# Design review: nanobody variants against RecF

The target was the DNA replication and repair protein RecF from Pseudoalteromonas atlantica.

Target sequence: MKLDSVQIRNLRNLQHVTFKPSHGVNFILGINGSGKSSILEAIHYLGFGRSFRTSKHKNVIQNEQESFTVFCECLEDSTTQRLGLSRSINDTVSVSINGIKGNKVSDLVSLLPVQIFTPQSSDILLGAPKLRRKYIDWCLFHVEHSFLTCSNAYSRLLKHNNALCRKQQVGYANPQRVYWTDLLAQYGSELTEFRNAMMTRLIPLITSNLAQFLPEFCVEISYYRGWEKGLELNEALTKSADRDYKNGYISVGPHKADVRFKISGKPAQEVLSRGQLRMLVAALQLATTQCLMSYTQKTCIFLLDDVGAELDAAKREVFIDRLLESNTQLFVTAIEEHQLEFIDKYQNKKMFHVEHGQVREES

Starting nanobody: EVQLVESGGGLVQPGRSLTLSCAASGFTFNEEQYSWYRQAPGKQRELVAFIYGDSTIMADSVKGRFTISRDNAKNSIYLQMNSLRPEDTALYYCAAETQEWFEGEVSLDYWGQGTQVTVSS

Here is the predicted structure of the unmutated complex.
């Protein structure tokens, strides 16, 4: 779905903002502290149920206010959808879909695939494997309808099996231990099948994008599933059982998976500059956008925060062009108008100016 | 404040049925994973069942006899216990976790105070 209108209330310095974005590309111009990133944060909240700027929801609520609210109207197959999310100081979340309350956050976020590129996006490569697992899992969540159920079941079974390991570590054996481990292996194998299939789809797309963004490098991309090659997961869990009981946690499985990027046998993050790492991240996020469009025909909403600082002018234009080709609605922030001189070529565009938490559309 | 309150426990004869309920308040009910645990006298607490969205998992010892369900309109979780046996005698606890979707990290665990189920002649 693409956003037809957005209404933001009591979010940081945005007291009451309403605007009607283009279905193509939306340029949001303003100085630091004006509220331009807060507009992206509002849209991001609709697609993730949380902020990209803070883990503390209180920091998102405007001072002196009890809650913030984000509403949007979207077009789907000639039918208008009305979506809303509100979050309070006491962490109560309310989701409204077409006037009906009591919906899950997962119901809302599944309707609005959102991606974001920020100065911190290189953390996908520099950070812990969990961030690279989230990269795959975002695409799976939107492409595979059974993924969420499988992922949640695995996570709960993992927590339970870890608790059983801790109890056995101190002498308390559960007589159903094999039953619970067999369930963990069953869901873990299914989760791994989802991720293997997704990586098979993503690797050609990433490789193609890298030929354009980093033509001077041959980046080898591999998926480590989280346990020894040549074993079924139940076999790997059996093999590690004594160690896991001694240490108090399950040490093998898809919760230990990673995506590995190598150049000439070395981790890419040890070879690439910061700017080159940003190009690799751009190639990754373009690939998930392309995958989403190919398999679901869903519109991705893509947020580019501070595009002028993150990409050089040529790469910036290519990235935007490739995103638009993938049926993407874009929201791009910039500080200075000269960073946007290439925008005249886009027919379906709007420009917005942000000052002191107020938004004005340029005519 | 997050609160979980169990009810419906009591004394029942073997082979009979009992329904436990857990009223939840103070968080987004439909975003949580819910579990029933039990602790028999002198034993460790054990997982009986959990529910997440529409999916359920039951412990082997109760499979086919117990069913977990949820009612989002009443913010409640239920444990239907059929064909009760003396070994089902325990203090039954409701638990909740704030983990729900593909980002996968459990952030908070909440526990009720428990409801006693006694199965005897």

The site centred on a helical stretch of RecF from Thr149 to His160, together with Tyr179 and Trp180, which the nanobody covered with CDR2 and framework residues. CDR3 reached a hydrophobic patch around target Phe48 and Phe141, bordered by Arg50 and Lys134, while CDR1 lay beside the target loop carrying Lys104.

All structures and binding outcomes here were computed rather than measured. Numbering is sequential along each chain and follows no antibody scheme.

## 1. A59I

Ala59 in CDR2 rested against target Trp180. With isoleucine there, predicted affinity was far lower, and the start remained the working design. No reliable binding pose emerged, which suggests too little room for a branched side chain beside the tryptophan.

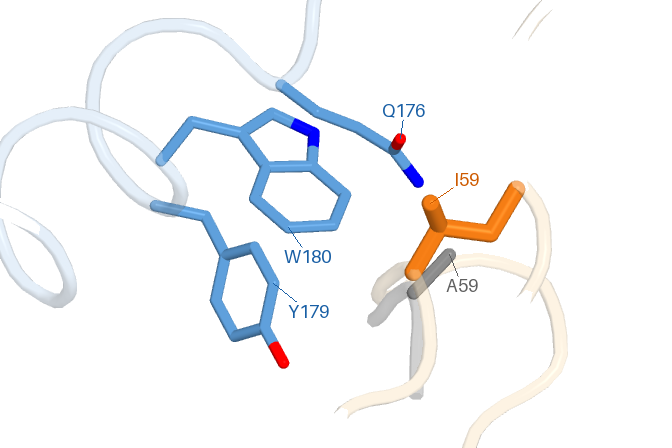
A59I beside target Gln176, Tyr179 and Trp180, with the old side chain gray, the new one orange and target residues blue. Throughout, dashed lines are the polar contacts of just the one model drawn; the description keeps to bonds found in a majority of the models.

## 2. Q99I

Gln99 in CDR3 only grazed target Ser155. The modelled interaction got stronger, and this variant became the working design. Ile99 settled against target Asn152, where a compact nonpolar side chain probably fitted better than a flexible amide.

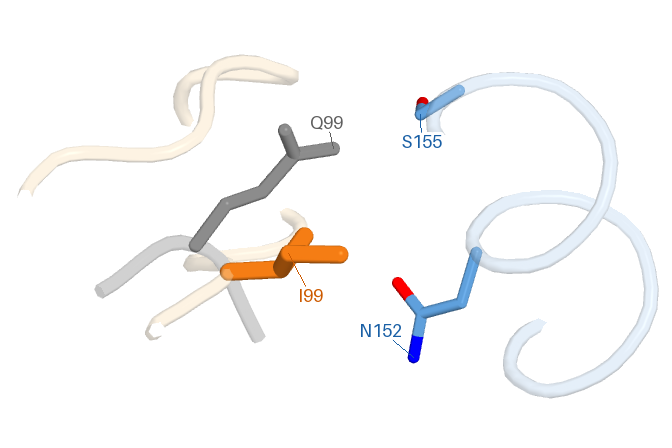
Q99I with target Asn152 and Ser155.

## 3. T28W and N30Y

In CDR1, Thr28 skimmed target Asp91 to Val93, while Asn30 hydrogen-bonded to the backbone of target Gly102 and touched Lys104. Predicted affinity was about unchanged, and neither swap was kept. Trp28 made only glancing contacts and Tyr30 hydrogen-bonded to target Arg87, apparently trading the old contacts for others of similar worth.

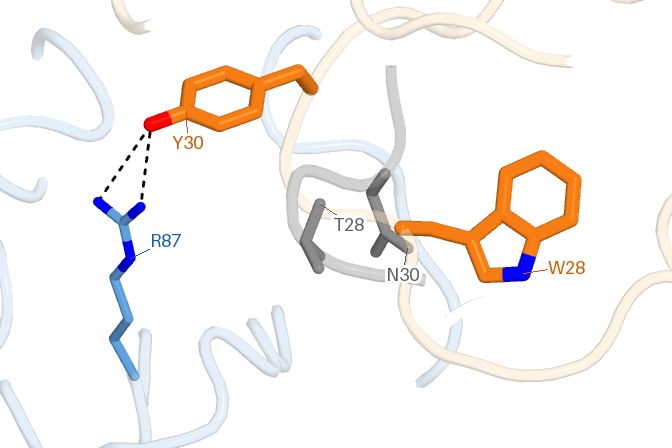
T28W and N30Y with target Arg87, the old binder overlaid on the new pose.

## 4. M58W and F102K

The backbone of binder Met58 hydrogen-bonded to target Tyr179, and Phe102 in CDR3 lay against target Phe48 and Trp138. Together the swaps were expected to hurt badly, and both were dropped. The variant could not be placed with confidence. Putting a charge in an aromatic patch is a plausible cause, but the bulky tryptophan may also have mattered.

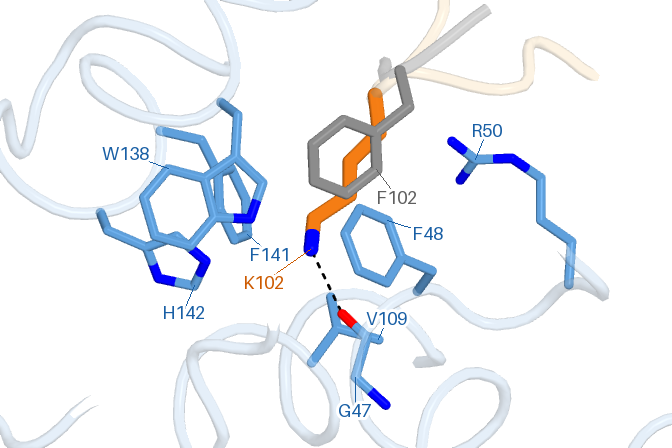
F102K among target Phe48, Arg50, Trp138 and Phe141.

## 5. I57D

Ile57 in CDR2 sat among target Leu157, Trp180 and Tyr187. Aspartate made the modelled interaction far weaker, so isoleucine stayed. The resulting pose was uncertain, but burying a carboxylate against those largely nonpolar side chains would likely be costly.

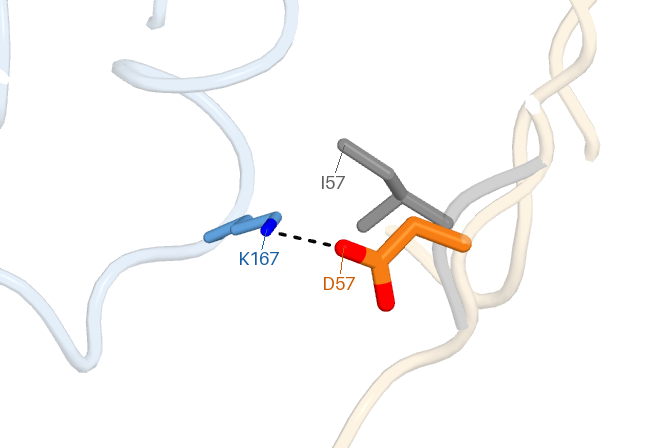
I57D with target Lys167, the old binder overlaid on the new pose.

## 6. M58Y, E100D and E103T

Binder Met58 had its backbone bond to target Tyr179. In CDR3, Glu100 hardly reached target Arg50, whereas Glu103 formed a salt bridge with it and touched target Lys134. Predicted affinity was far higher, and all three swaps entered the working design.

Asp100 took over the salt bridge, Thr103 stayed against the lysine, and Tyr58 kept the backbone bond. Binder Trp101 and Phe102 gained contacts with target Phe48 and Lys134, respectively. Moving the charge pair may have seated the loop better, although no swap was tested alone.

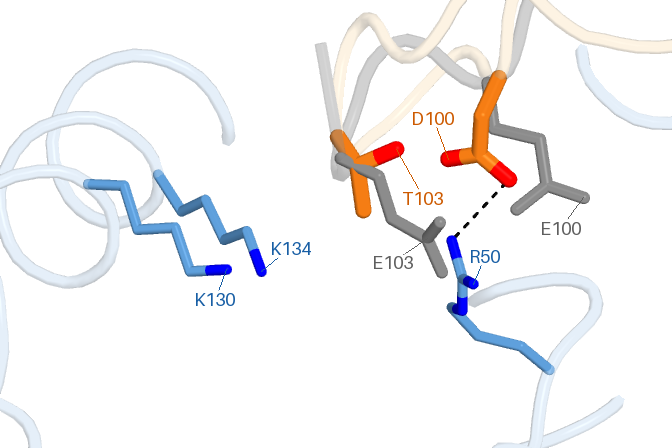
E100D and E103T with target Arg50, Lys130 and Lys134.

## 7. E31Y

Glu31 in CDR1 brushed target Lys104. The modelled interaction held roughly steady, and the swap was set aside. Tyr31 found no consistent partner, so its ring probably added little.

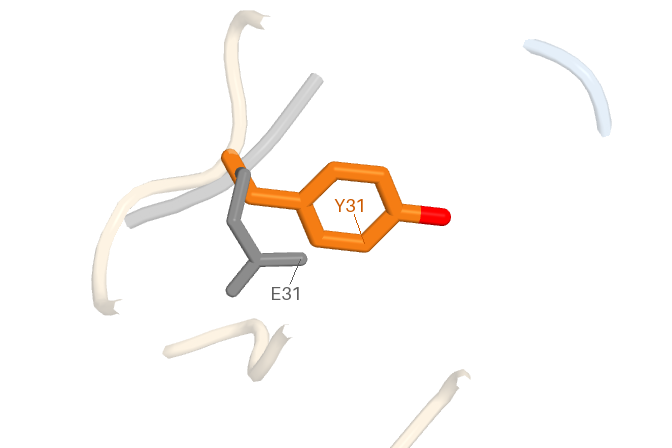
E31Y, with no target residue near enough to draw.

## 8. E32R

Glu32 in CDR1 had no stable contact with RecF. Arginine was expected to help and joined the working design. It had no stable contact either, though binder Val106 gained a backbone hydrogen bond to target Lys159 while a few other contacts disappeared. The contacts do not clearly explain the gain.

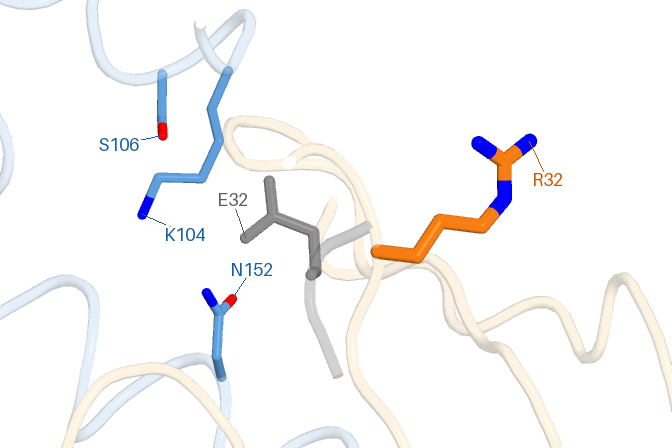
E32R with target Lys104, Ser106 and Asn152.

## 9. Q33N and F102L

Binder Gln33 had no lasting target contact, while Phe102 touched target Phe48, Lys134 and Trp138. Predicted affinity stayed about level, and the working design was unchanged. Asn33 remained unengaged and Leu102 still met both aromatic residues, suggesting that another hydrophobic side chain can serve there.

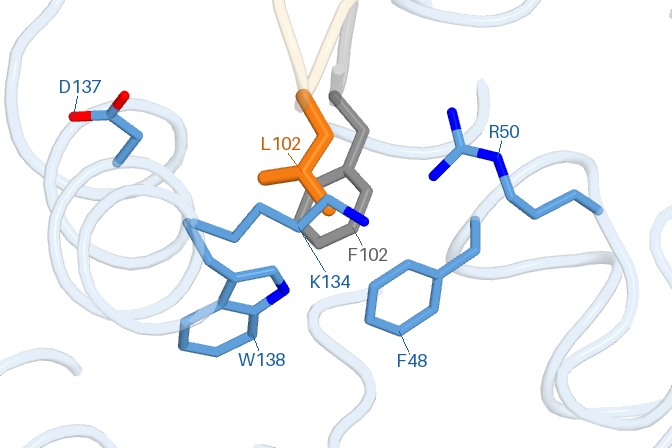
F102L with target Phe48, Lys134 and Trp138.

## 10. N30A and W101Q

Binder Asn30 lightly touched target Gly102 and Lys104. Trp101 in CDR3 nestled among target Phe48, Val109 and Phe141 and hydrogen-bonded to the Phe48 backbone. The modelled interaction got weaker, and the pair was discarded. Ala30 kept the faint contacts, but Gln101 touched only target Leu148. Losing the buried indole is the likelier cause, though it was not isolated.

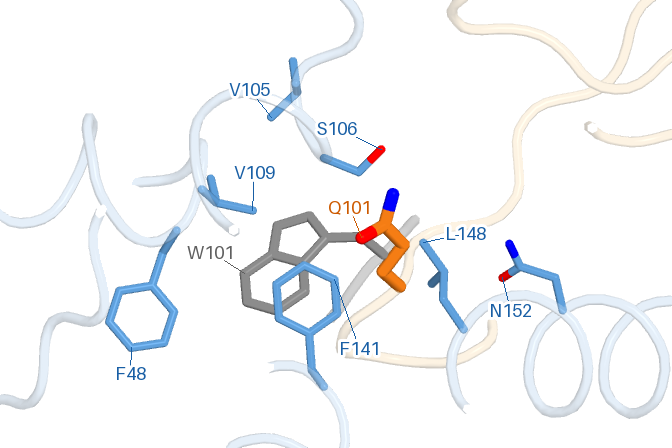
W101Q with target Phe48, Val109, Phe141 and Leu148.

## 11. E31Y and Q33E

Binder Glu31 now touched target Val105 and hydrogen-bonded to its backbone, while Gln33 still lacked a partner. These swaps were expected to make little difference and were not retained. Tyr31 hydrogen-bonded to the backbones of target Val93 and Val95, and Glu33 formed a salt bridge with target Lys104. Losses elsewhere, including the contact between binder Phe102 and target Trp138, may have offset these gains.

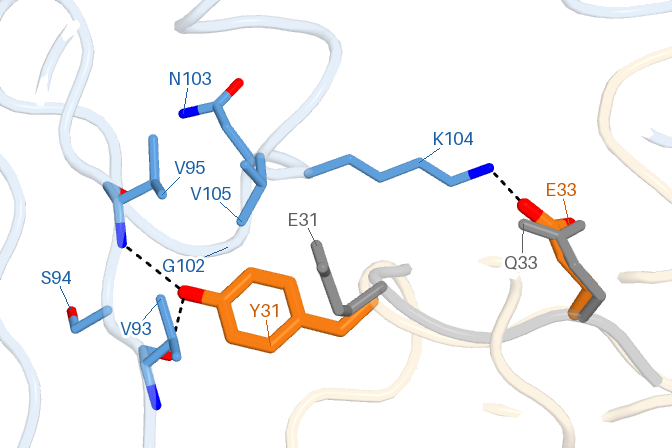
E31Y and Q33E with target Val93, Val95, Lys104 and Val105.

## 12. Q33D and L108M

Binder Gln33 had no steady partner, and Leu108 in CDR3 just reached target Lys159. Predicted affinity was higher, making this variant the working design. Asp33 formed a salt bridge with target Lys104, and Met108 lay against Lys159. Either the charge pair or methionine's flexible fit could account for the gain, though Glu33 had made the same bridge in variant 11 without a net benefit.

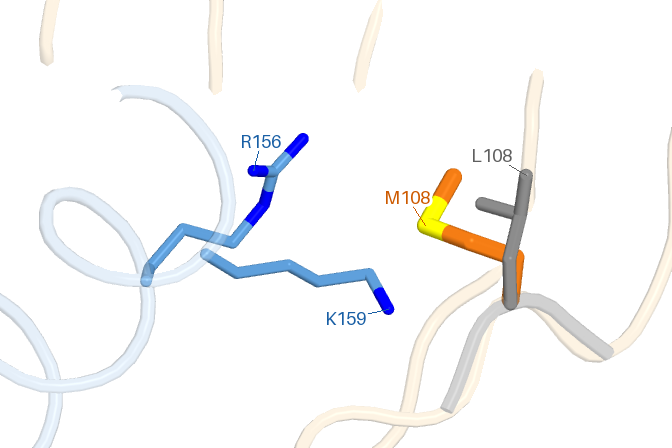
L108M with target Arg156 and Lys159.

## 13. I57Y and W101I

Binder Ile57 contacted target Leu157 and Trp180, while Trp101 occupied the hydrophobic patch and bonded to the backbone of target Phe48. This pair lowered predicted affinity and was left out. Tyr57 met target Ala153 and Tyr187 instead. Ile101 retained target Val109 and Phe141 but lost Phe48, having no side-chain donor for the hydrogen bond. Either change could have loosened the fit.

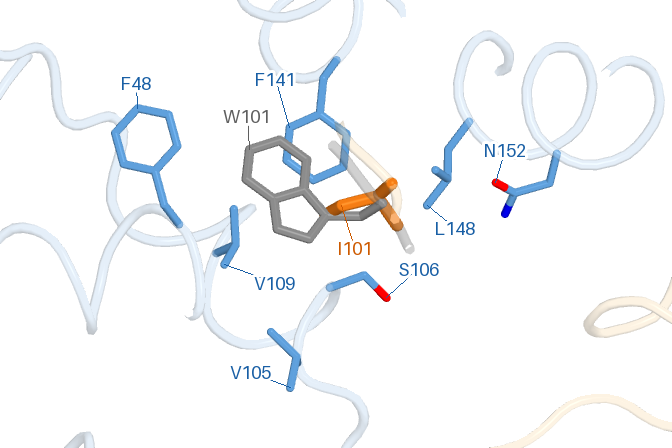
W101I with target Phe48, Ser106, Val109, Phe141 and Leu148.

## 14. Y58I

Tyr58 in CDR2 held target Tyr179 through a backbone hydrogen bond. The modelled interaction was about as strong with isoleucine, and tyrosine was kept. Ile58 made the same bond, consistent with a contact that depends little on the side chain.

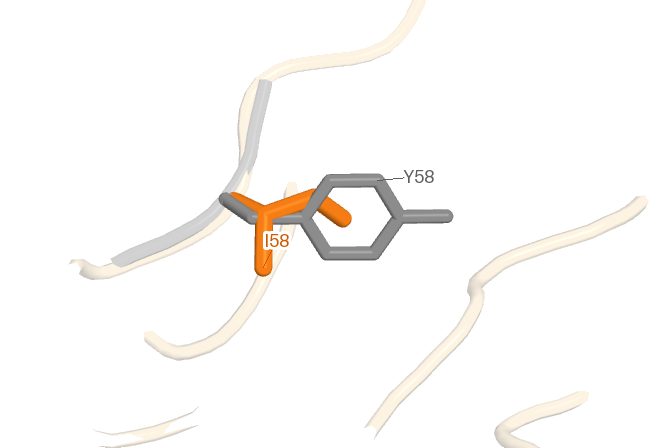
Y58I, with no target residue within drawing range.

## What RecF wants from a binder

The best design was variant 12, carrying E32R, Q33D, M58Y, Q99I, E100D, E103T and L108M. Its predicted affinity was far higher than the start's, and its interface was modelled with confidence.

Final sequence: EVQLVESGGGLVQPGRSLTLSCAASGFTFNERDYSWYRQAPGKQRELVAFIYGDSTIYADSVKGRFTISRDNAKNSIYLQMNSLRPEDTALYYCAAETIDWFTGEVSMDYWGQGTQVTVSS

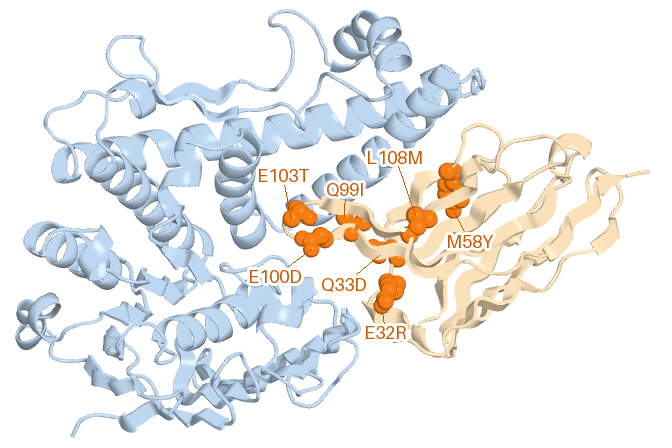
The final complex, with RecF pale blue, the nanobody pale orange and side chains that differ from the start as orange spheres.

The predictions favor two hydrophobic anchors. In CDR2, a small Ala59 and a nonpolar Ile57 meet target Trp180. In CDR3, Trp101 and a hydrophobic residue at 102, phenylalanine or apparently leucine, cover the patch around target Phe48. Along the central helix, isoleucine at binder position 99 suits target Asn152. Binder Tyr37, Phe50 and Glu97 surround target Arg156, but were never varied.

Around these anchors, the favored design pairs binder Asp100 with target Arg50, Asp33 with target Lys104, Thr103 with target Lys134 and Met108 with target Lys159, although all arrived in combined swaps. Arginine at binder position 32 is favored for unclear reasons, and position 58 keeps its backbone bond with methionine, tyrosine or isoleucine.

The predictions argue against bulk at binder position 59 and an acid at 57. With less certainty, they disfavor replacing Trp101 or putting a charge at 102. Variants with aromatic residues at 28, 30 or 31 brought no predicted gain, even when they added contacts.